The target is a DUF2099 family protein from Methanosarcinaceae: MTSEVTVNSAICGFKHKITGQLEGKKIITDIDTDCKKVATLAHMEIPKKETLNIKENYVMDQAKDACCSTCIVPAGVLHVCRMELGMLSKTLAKQSERVSIEFNEE

The starting design is a 76-residue minibinder: GVSEDELAQMFQRLQRPLLQRADDSEVVEQFAENYLAVQDGDESAIEEIARIMRNRGLPEQDIDRFVSLLRRALNQ

The two are predicted to dock like this:
Amino acid sequence: MTSEVTVNSAICGFKHKITGQLEGKKIITDIDTDCKKVATLAHMEIPKKETLNIKENYVMDQAKDACCSTCIVPAGVLHVCRMELGMLSKTLAKQSERVSIEFNEE
Amino acid sequence: GVSEDELAQMFQRLQRPLLQRADDSEVVEQFAENYLAVQDGDESAIEEIARIMRNRGLPEQDIDRFVSLLRRALNQ
């Protein structure tokens, strides 16, 4: 089984499709993207224990040299990791549909 | 058996009560580390999870239910 999310980066105009699968002690992720910065993270082999906090986090470490400061792709990768690790229910994720940043008009 | 999704749902619901205080980030990490250890077959990590939940004041009903799910998942 694999986990999949789509990241809609509306401000910069890219959509990214992130897939992941837990294989032993690592989560193998792939990102389908037209963003050249995100493409440097297109394939990762993420040690599962390095996803549990932001300070010692493989995905955040890789992203800090690649992604813009407001990029939400690293969060997308980590949500895929949490689904593969059984820390985010696929049923509850489907019911929620999305995680979002909402710009308020006021 | 226990469905992986049922276990994930309960793990997810427990995060909010565990984060009640600003100094609890280490506790949440320890909880997650033990959860992964159970998945790797470490039965002693279940007792550590229960200890963490009790130390945070979670209801015994929630502790008993989560421990039961973890033990059943370990035995699959």

The binder meets the target with its first two helices. Helix 1 follows the target's Gly86 to Leu92, where a loop runs into a helix and offers backbone hydrogen bonds. Helix 2 covers the target's hydrophobic Leu52, Leu85 and Met87 and reaches its polar Asn53 and Lys48. All structures and binding effects here are computed, not measured.

## Design 1: More positive charge

What does D5N/Q12R/E29K/E33K do? The binder's Asp5 hydrogen bonds to the target's Ser89, Lys90 and Thr91, Gln12 to its Ser89 backbone and Glu29 to its Asn53, while Glu33 grazes its Leu52.

The mutations are predicted to destabilize the complex severely and are dropped. No reliable pose emerges, so contacts cannot tell us whether the charge shift or disturbed hydrogen bonds are responsible.

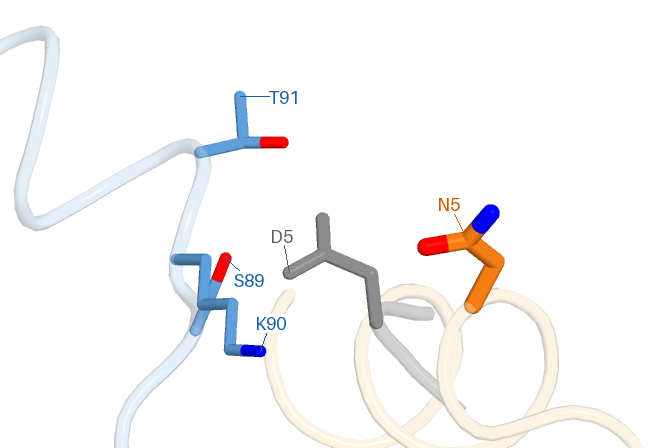
D5N beside the target's Ser89, Lys90 and Thr91, with the old side chain gray, the new one orange and target residues blue. These views use one predicted model apiece and draw its polar contacts as dashes; the text follows the consensus of the predictions, so the two can differ.

## Design 2: Resizing side chains

How about Q12E/Y35I/L36A/D40E? On the target, Leu88 touches the binder's Gln12, Gly86 and Met87 meet its Tyr35, the hydrophobic patch holds its Leu36, and Lys48 forms a salt bridge with its Asp40.

This is expected to be a far weaker binder, with no dependable placement. Shrinking Tyr35 and Leu36 may uncover the patch, though neither mutation is tested alone.

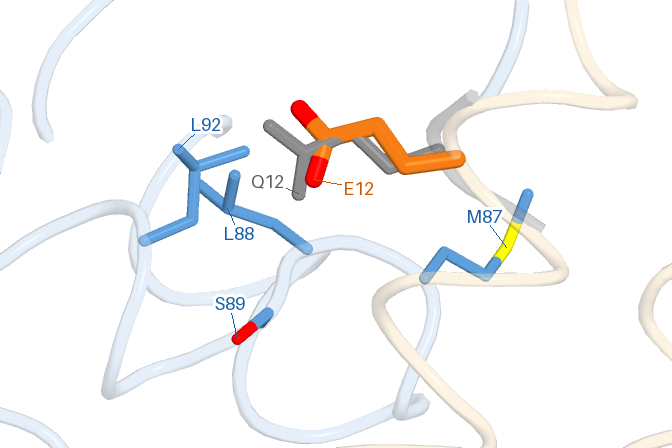
Q12E near the target's Leu88, Ser89 and Leu92.

## Design 3: A pair of glutamines

What follows from Q9F/Q12R? The binder's Gln9 rests against the target's Ser89 and Leu92, and Gln12 against its Leu88.

A large destabilization is predicted, and the pose is uncertain. Both replacements are bigger than glutamine and might crowd this stretch of the target.

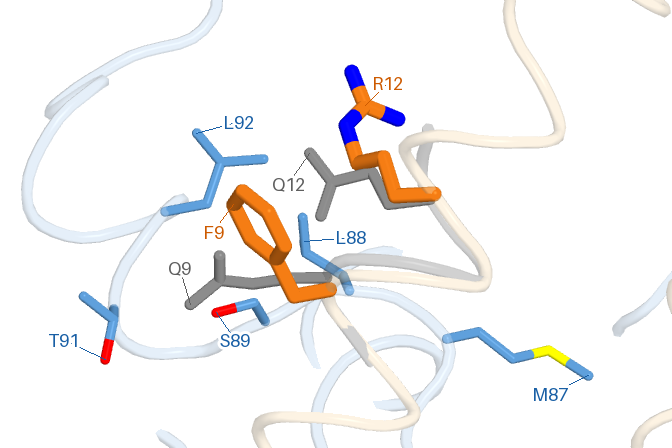
Q9F/Q12R with the target's Leu88, Ser89 and Leu92.

## Design 4: A ring on each helix

How does A8Y/E29F fare? The binder's Ala8 sits against the target's Gly86 and Ser89, and Glu29 bonds to its Asn53.

It is expected to bind much more weakly than the start, and its position is unresolved. A tyrosine probably cannot fit where a methyl group meets the loop, although E29F may contribute.

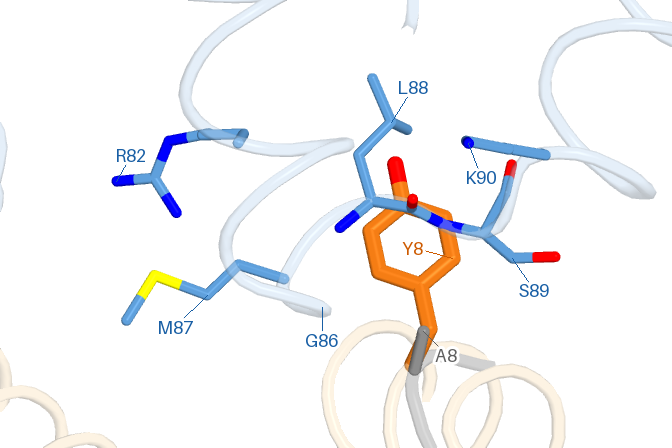
A8Y, laid onto the earlier pose, by the target's Gly86 to Lys90.

## Design 5: Shorter side chains

What happens with Q12D/E33V? The binder's Gln12 contacts the target's Leu88 and bonds to its Ser89 backbone, whereas Glu33 hardly reaches its Leu52.

The pair is predicted to destabilize the complex. Val33 now packs against the target's Leu52, but Asp12 touches only its Leu92. Aspartate seems unable to replace glutamine's reach and hydrogen bond donor.

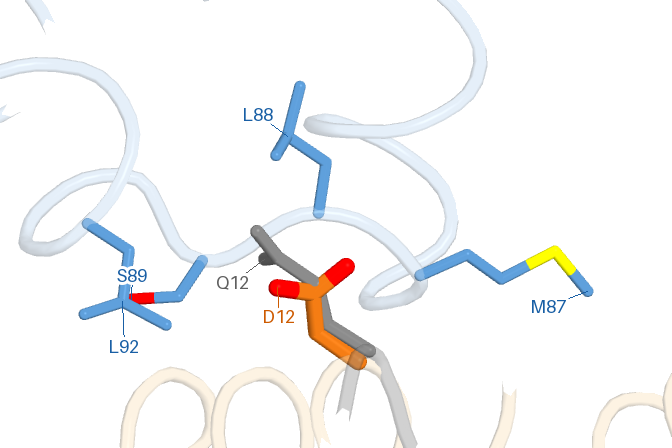
Q12D among the target's Leu88, Ser89 and Leu92.

## Design 6: Nonpolar replacements

Where does D5A/E29A/Y35L/L36F lead? The binder's Asp5, Glu29 and Tyr35 hydrogen bond to the target's Ser89 to Thr91, Asn53 and Gly86, respectively, and Leu36 covers its hydrophobic patch.

The result is expected to be a much weaker binder, without a trustworthy pose. None of the new side chains can hydrogen bond, which is a plausible cause.

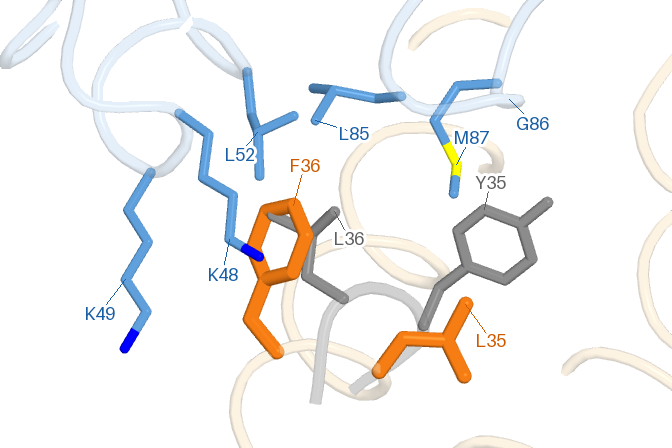
Y35L/L36F facing the target's Leu52, Leu85, Gly86 and Met87.

## Design 7: On and off the interface

What about Q9L/E29V/I63V/S68A? The binder's Gln9 touches the target's Ser89 and Leu92, and Glu29 bonds to its Asn53. Ile63 and Ser68, on binder helix 4, make no lasting contact.

Predicted stability is about the same, so the start remains the best design so far. Leu9 keeps the same partners, and Val29 lies against the target's Leu52 and Asn53, perhaps offsetting the lost hydrogen bond.

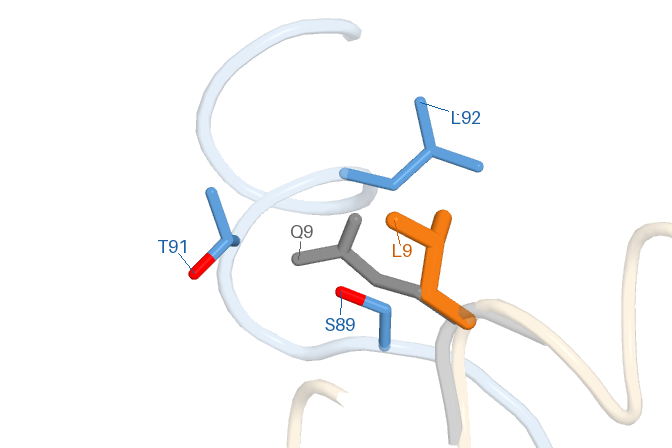
Q9L next to the target's Ser89, Thr91 and Leu92.

## Design 8: A pair of glutamates

What does E4M/E29V change? The binder's Glu4 has no regular partner on the target, while Glu29 bonds to the target's Asn53.

These mutations are predicted to stabilize the complex, and both are carried forward. Met4 reaches the target's Gly86, and Val29 stays against its Asn53. Since E29V was also in the neutral design 7, the added methionine packing is the likelier cause, though it is never isolated.

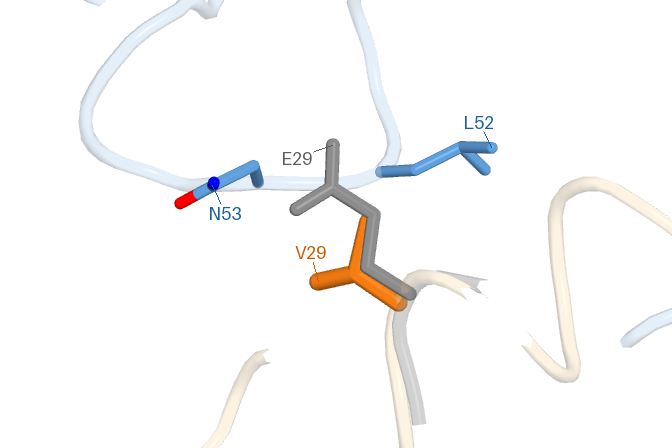
E29V alongside the target's Leu52 and Asn53.

## Design 9: More bulk

How does the updated binder respond to A8V/Q12W/A32L/D40W? Its Ala8 and Gln12 lie along the target loop around Ser89, Ala32 touches the target's Leu52, and Asp40 pairs with the target's Lys48.

The complex is predicted to be strongly destabilized, with no clear arrangement. Every side chain grows, so crowding is plausible, and tryptophan cannot keep the salt bridge.

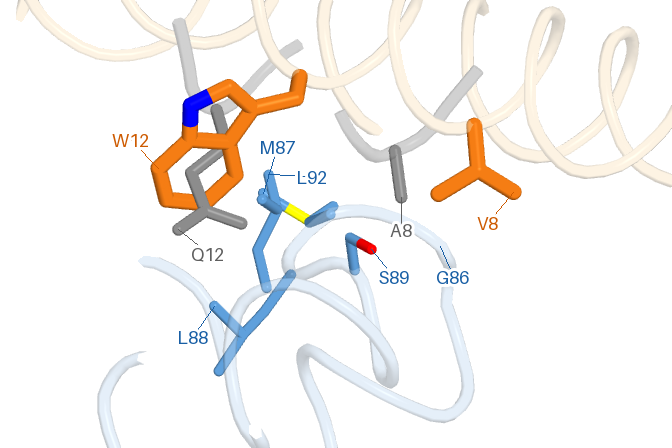
A8V/Q12W by the target's Gly86 to Ser89 and Leu92.

## Design 10: The middle of helix 2

What comes of A32T/L36F? Both binder residues, Ala32 and Leu36, touch the target's Leu52, and Leu36 also meets its Leu85 and Met87.

This is expected to be a weaker binder than design 8. Thr32 adds contact with the target's Met87 and Phe36 with its Lys48, but the binder's Val29 loses Asn53 and its Tyr35 loses Met87. The larger side chains may gain their contacts by displacing their neighbors.

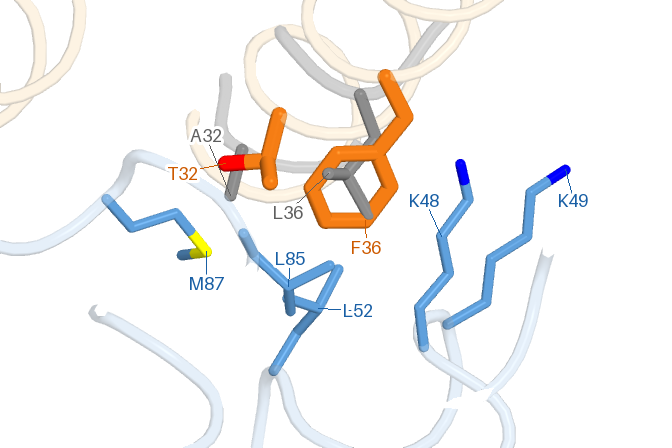
A32T/L36F with the target's Lys48, Leu52, Leu85 and Met87.

## Design 11: Adding and removing a ring

And Q9F/Y35M? The binder's Gln9 lies on the target's Ser89 and Leu92, while Tyr35 bonds to its Gly86 backbone and leans on its Met87.

Much weaker binding is expected, and no credible pose appears. Methionine lacks tyrosine's hydroxyl, but Q9F was also in design 3, so either mutation could be responsible.

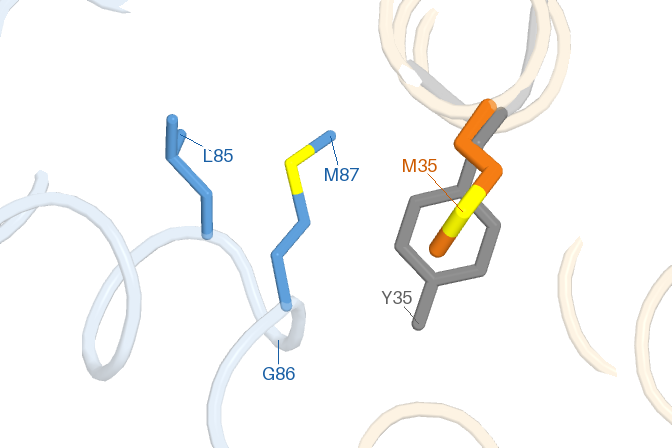
Y35M near the target's Leu85, Gly86 and Met87.

## Design 12: Glutamines and a valine

What is the effect of Q9A/Q12G/V29L/Q39I? The binder's Gln9 and Val29 touch the target's Leu92 and Asn53, respectively, while Gln12 and Gln39 bond to its backbone at Ser89 and Leu85.

The set is predicted to destabilize the complex. Gly12 and Ile39 lose steady contact, Ala9 only brushes the target, and Met4 leaves the target's Gly86. These losses apparently outweigh new packing, including Leu29 on the target's Leu52.

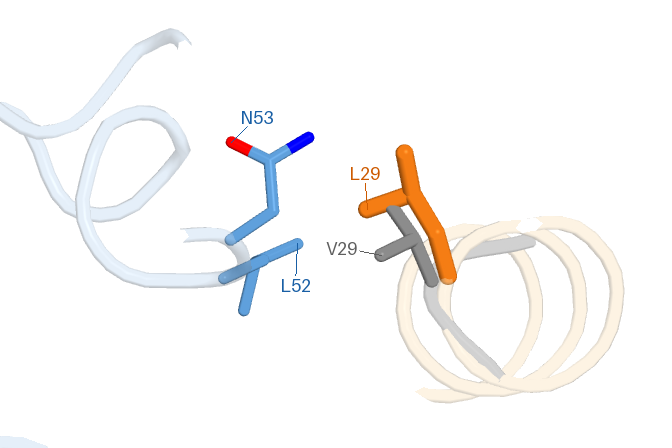
V29L beside the target's Leu52 and Asn53.

## Design 13: An amide and aromatics

How does A8N/V29H/A32W/D40Y turn out? The binder's Ala8, Val29, Ala32 and Asp40 meet the target's Gly86, Asn53, Leu52 and Lys48, in that order.

It is expected to be a far weaker binder and cannot be placed reliably. As in design 9, both alanines grow and the acid at position 40 disappears, suggesting a shared cause.

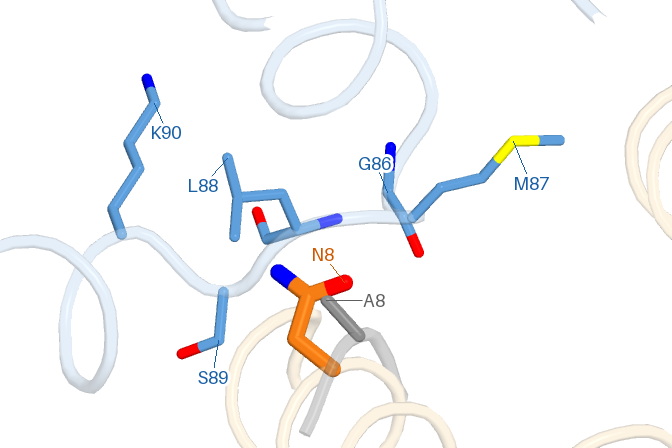
A8N, overlaid on the earlier pose, with the target's Gly86 to Lys90.

## Design 14: Branched side chains

What does D5I/A8V/E26D/A32L bring? The binder's Asp5 bonds to the target's Ser89 to Thr91, Ala8 and Ala32 sit on its Gly86 and Leu52, and Glu26 skims its Asn53.

The prediction is a heavily destabilized complex of uncertain geometry. Losing Asp5's hydrogen bonds and enlarging the alanines are both reasonable suspects.

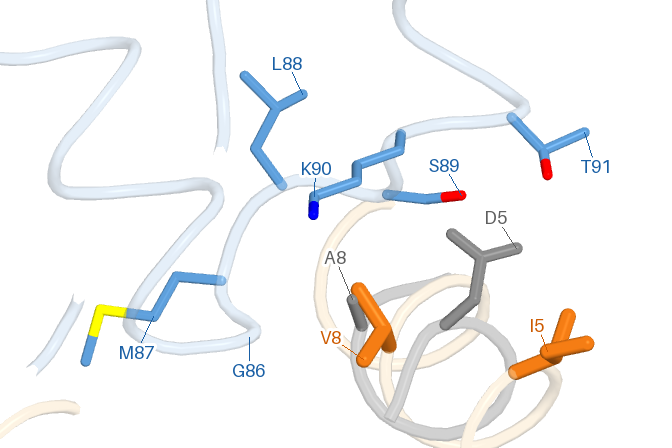
D5I/A8V along the target's Gly86 to Thr91.

## Design 15: Across both helices

What happens under M4T/V29T/Y35L/D40E? The binder's Met4 and Tyr35 both contact the target's Gly86, Val29 touches its Asn53, and Asp40 pairs with its Lys48.

This is predicted to destabilize the complex greatly. Glu40 preserves the salt bridge, but the threonines make only glancing contact, and Leu35 keeps the target's Met87 while losing Gly86. A looser hold around that glycine may explain much of the drop.

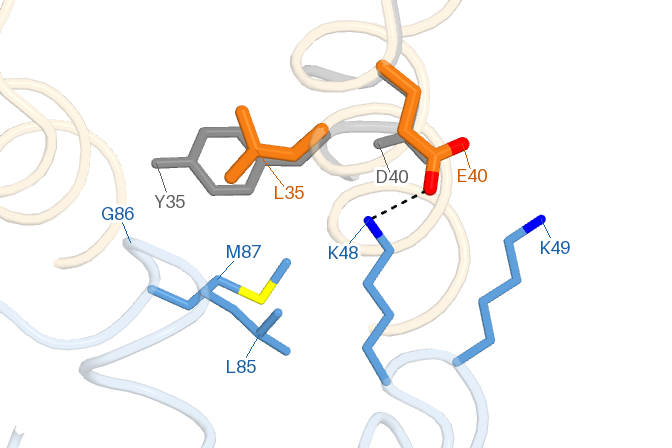
Y35L/D40E with the target's Lys48, Gly86 and Met87.

## Design 16: Charges and a proline

What about Q15E/D23P/A37D/N55K? None of the binder's Gln15, Asp23, Ala37 and Asn55 touches the target consistently.

This is expected to be a stronger binder and becomes the best design so far, with all four mutations kept. Glu15 forms a salt bridge with the target's Arg82, and Asp37 with its Lys49, while Pro23 and Lys55 stay off the interface. Packing shifts too: the binder's Ala8 gains the target's Leu88, while Gln12 loses its Leu92 and Leu36 its Met87. The new charge pairs probably drive the gain, though no mutation is tested separately.

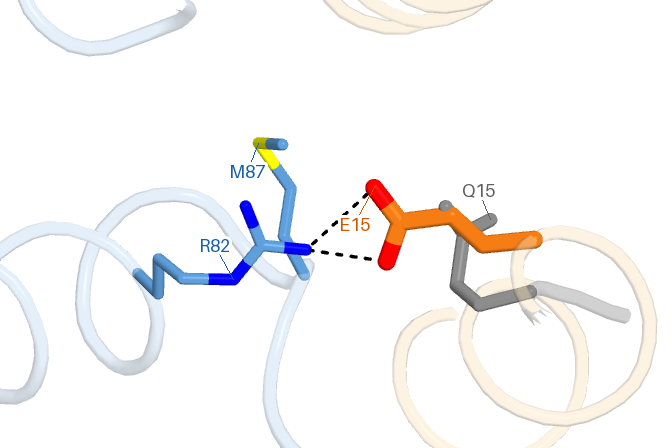
Q15E near the target's Arg82 and Met87.

## Design 17: The N-terminus and helix 1

How does G1N/Q9L compare? The binder's Gly1 has no stable target contact, and Gln9 touches the target's Ser89 and Leu92.

Predicted binding is essentially unchanged, so design 16 stays. Asn1 remains unengaged, Leu9 keeps only the target's Ser89, and Gln12 picks up its Met87. As in design 7, position 9 seems to tolerate leucine.

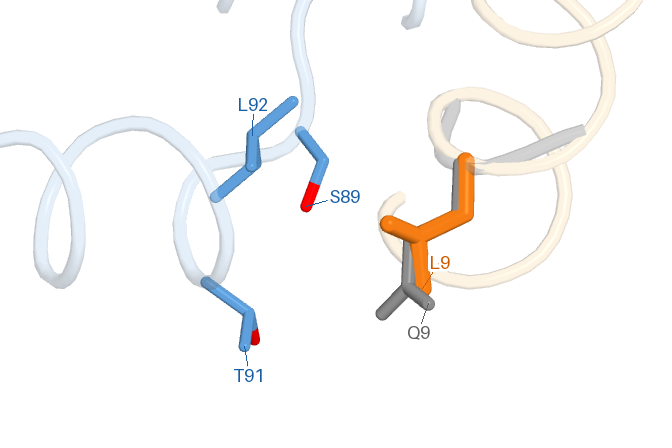
Q9L by the target's Ser89, Thr91 and Leu92.

## Design 18: Phenylalanines on both helices

What results from L7I/A8F/D37G/D40F? The binder's Leu7 grazes the target's Gly86, Ala8 nestles against its Gly86, Leu88 and Ser89, and Asp37 and Asp40 pair with its Lys49 and Lys48.

The mutations are predicted to destabilize the complex sharply, leaving no convincing pose. Likely causes are the removal of both aspartates and a ring in the tight space at position 8.

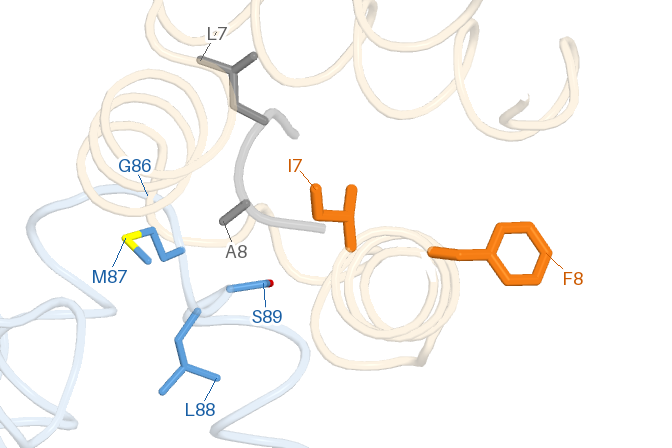
L7I/A8F, laid onto the earlier pose, beside the target's Gly86 to Ser89.

## What this target wants

The best overall is design 16, which carries E4M/Q15E/D23P/E29V/A37D/N55K and is expected to be a far stronger binder than the start: GVSMDELAQMFQRLERPLLQRAPDSEVVVQFAENYLDVQDGDESAIEEIARIMRKRGLPEQDIDRFVSLLRRALNQ

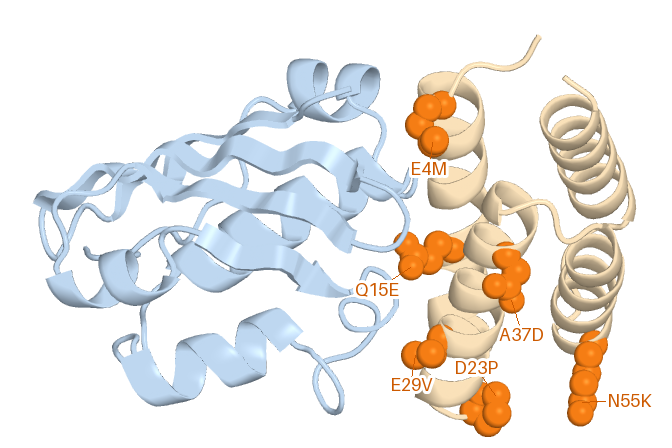
The final complex, with the target pale blue, the binder pale orange and side chains that differ from the start as orange spheres.

The predictions favor a binder that hydrogen bonds to the target's backbone between Leu85 and Thr91, here through its Asp5, Gln12, Tyr35 and Gln39. They favor alanine at the close-fitting binder positions 8 and 32, with hydrophobic packing nearby: Met4 on the target's Gly86, Phe11 on its Met87, and Val29 and Leu36 around its Leu52. Acids at binder positions 15, 37 and 40 complement the target's Arg82, Lys49 and Lys48, and position 9 accepts glutamine or leucine.

Because mutations always come in groups, these preferences are inferences. On that footing, the predictions argue against enlarging the binder's Ala8 or Ala32, replacing its backbone-binding side chains, or trading its lysine-facing acids for aromatic rings.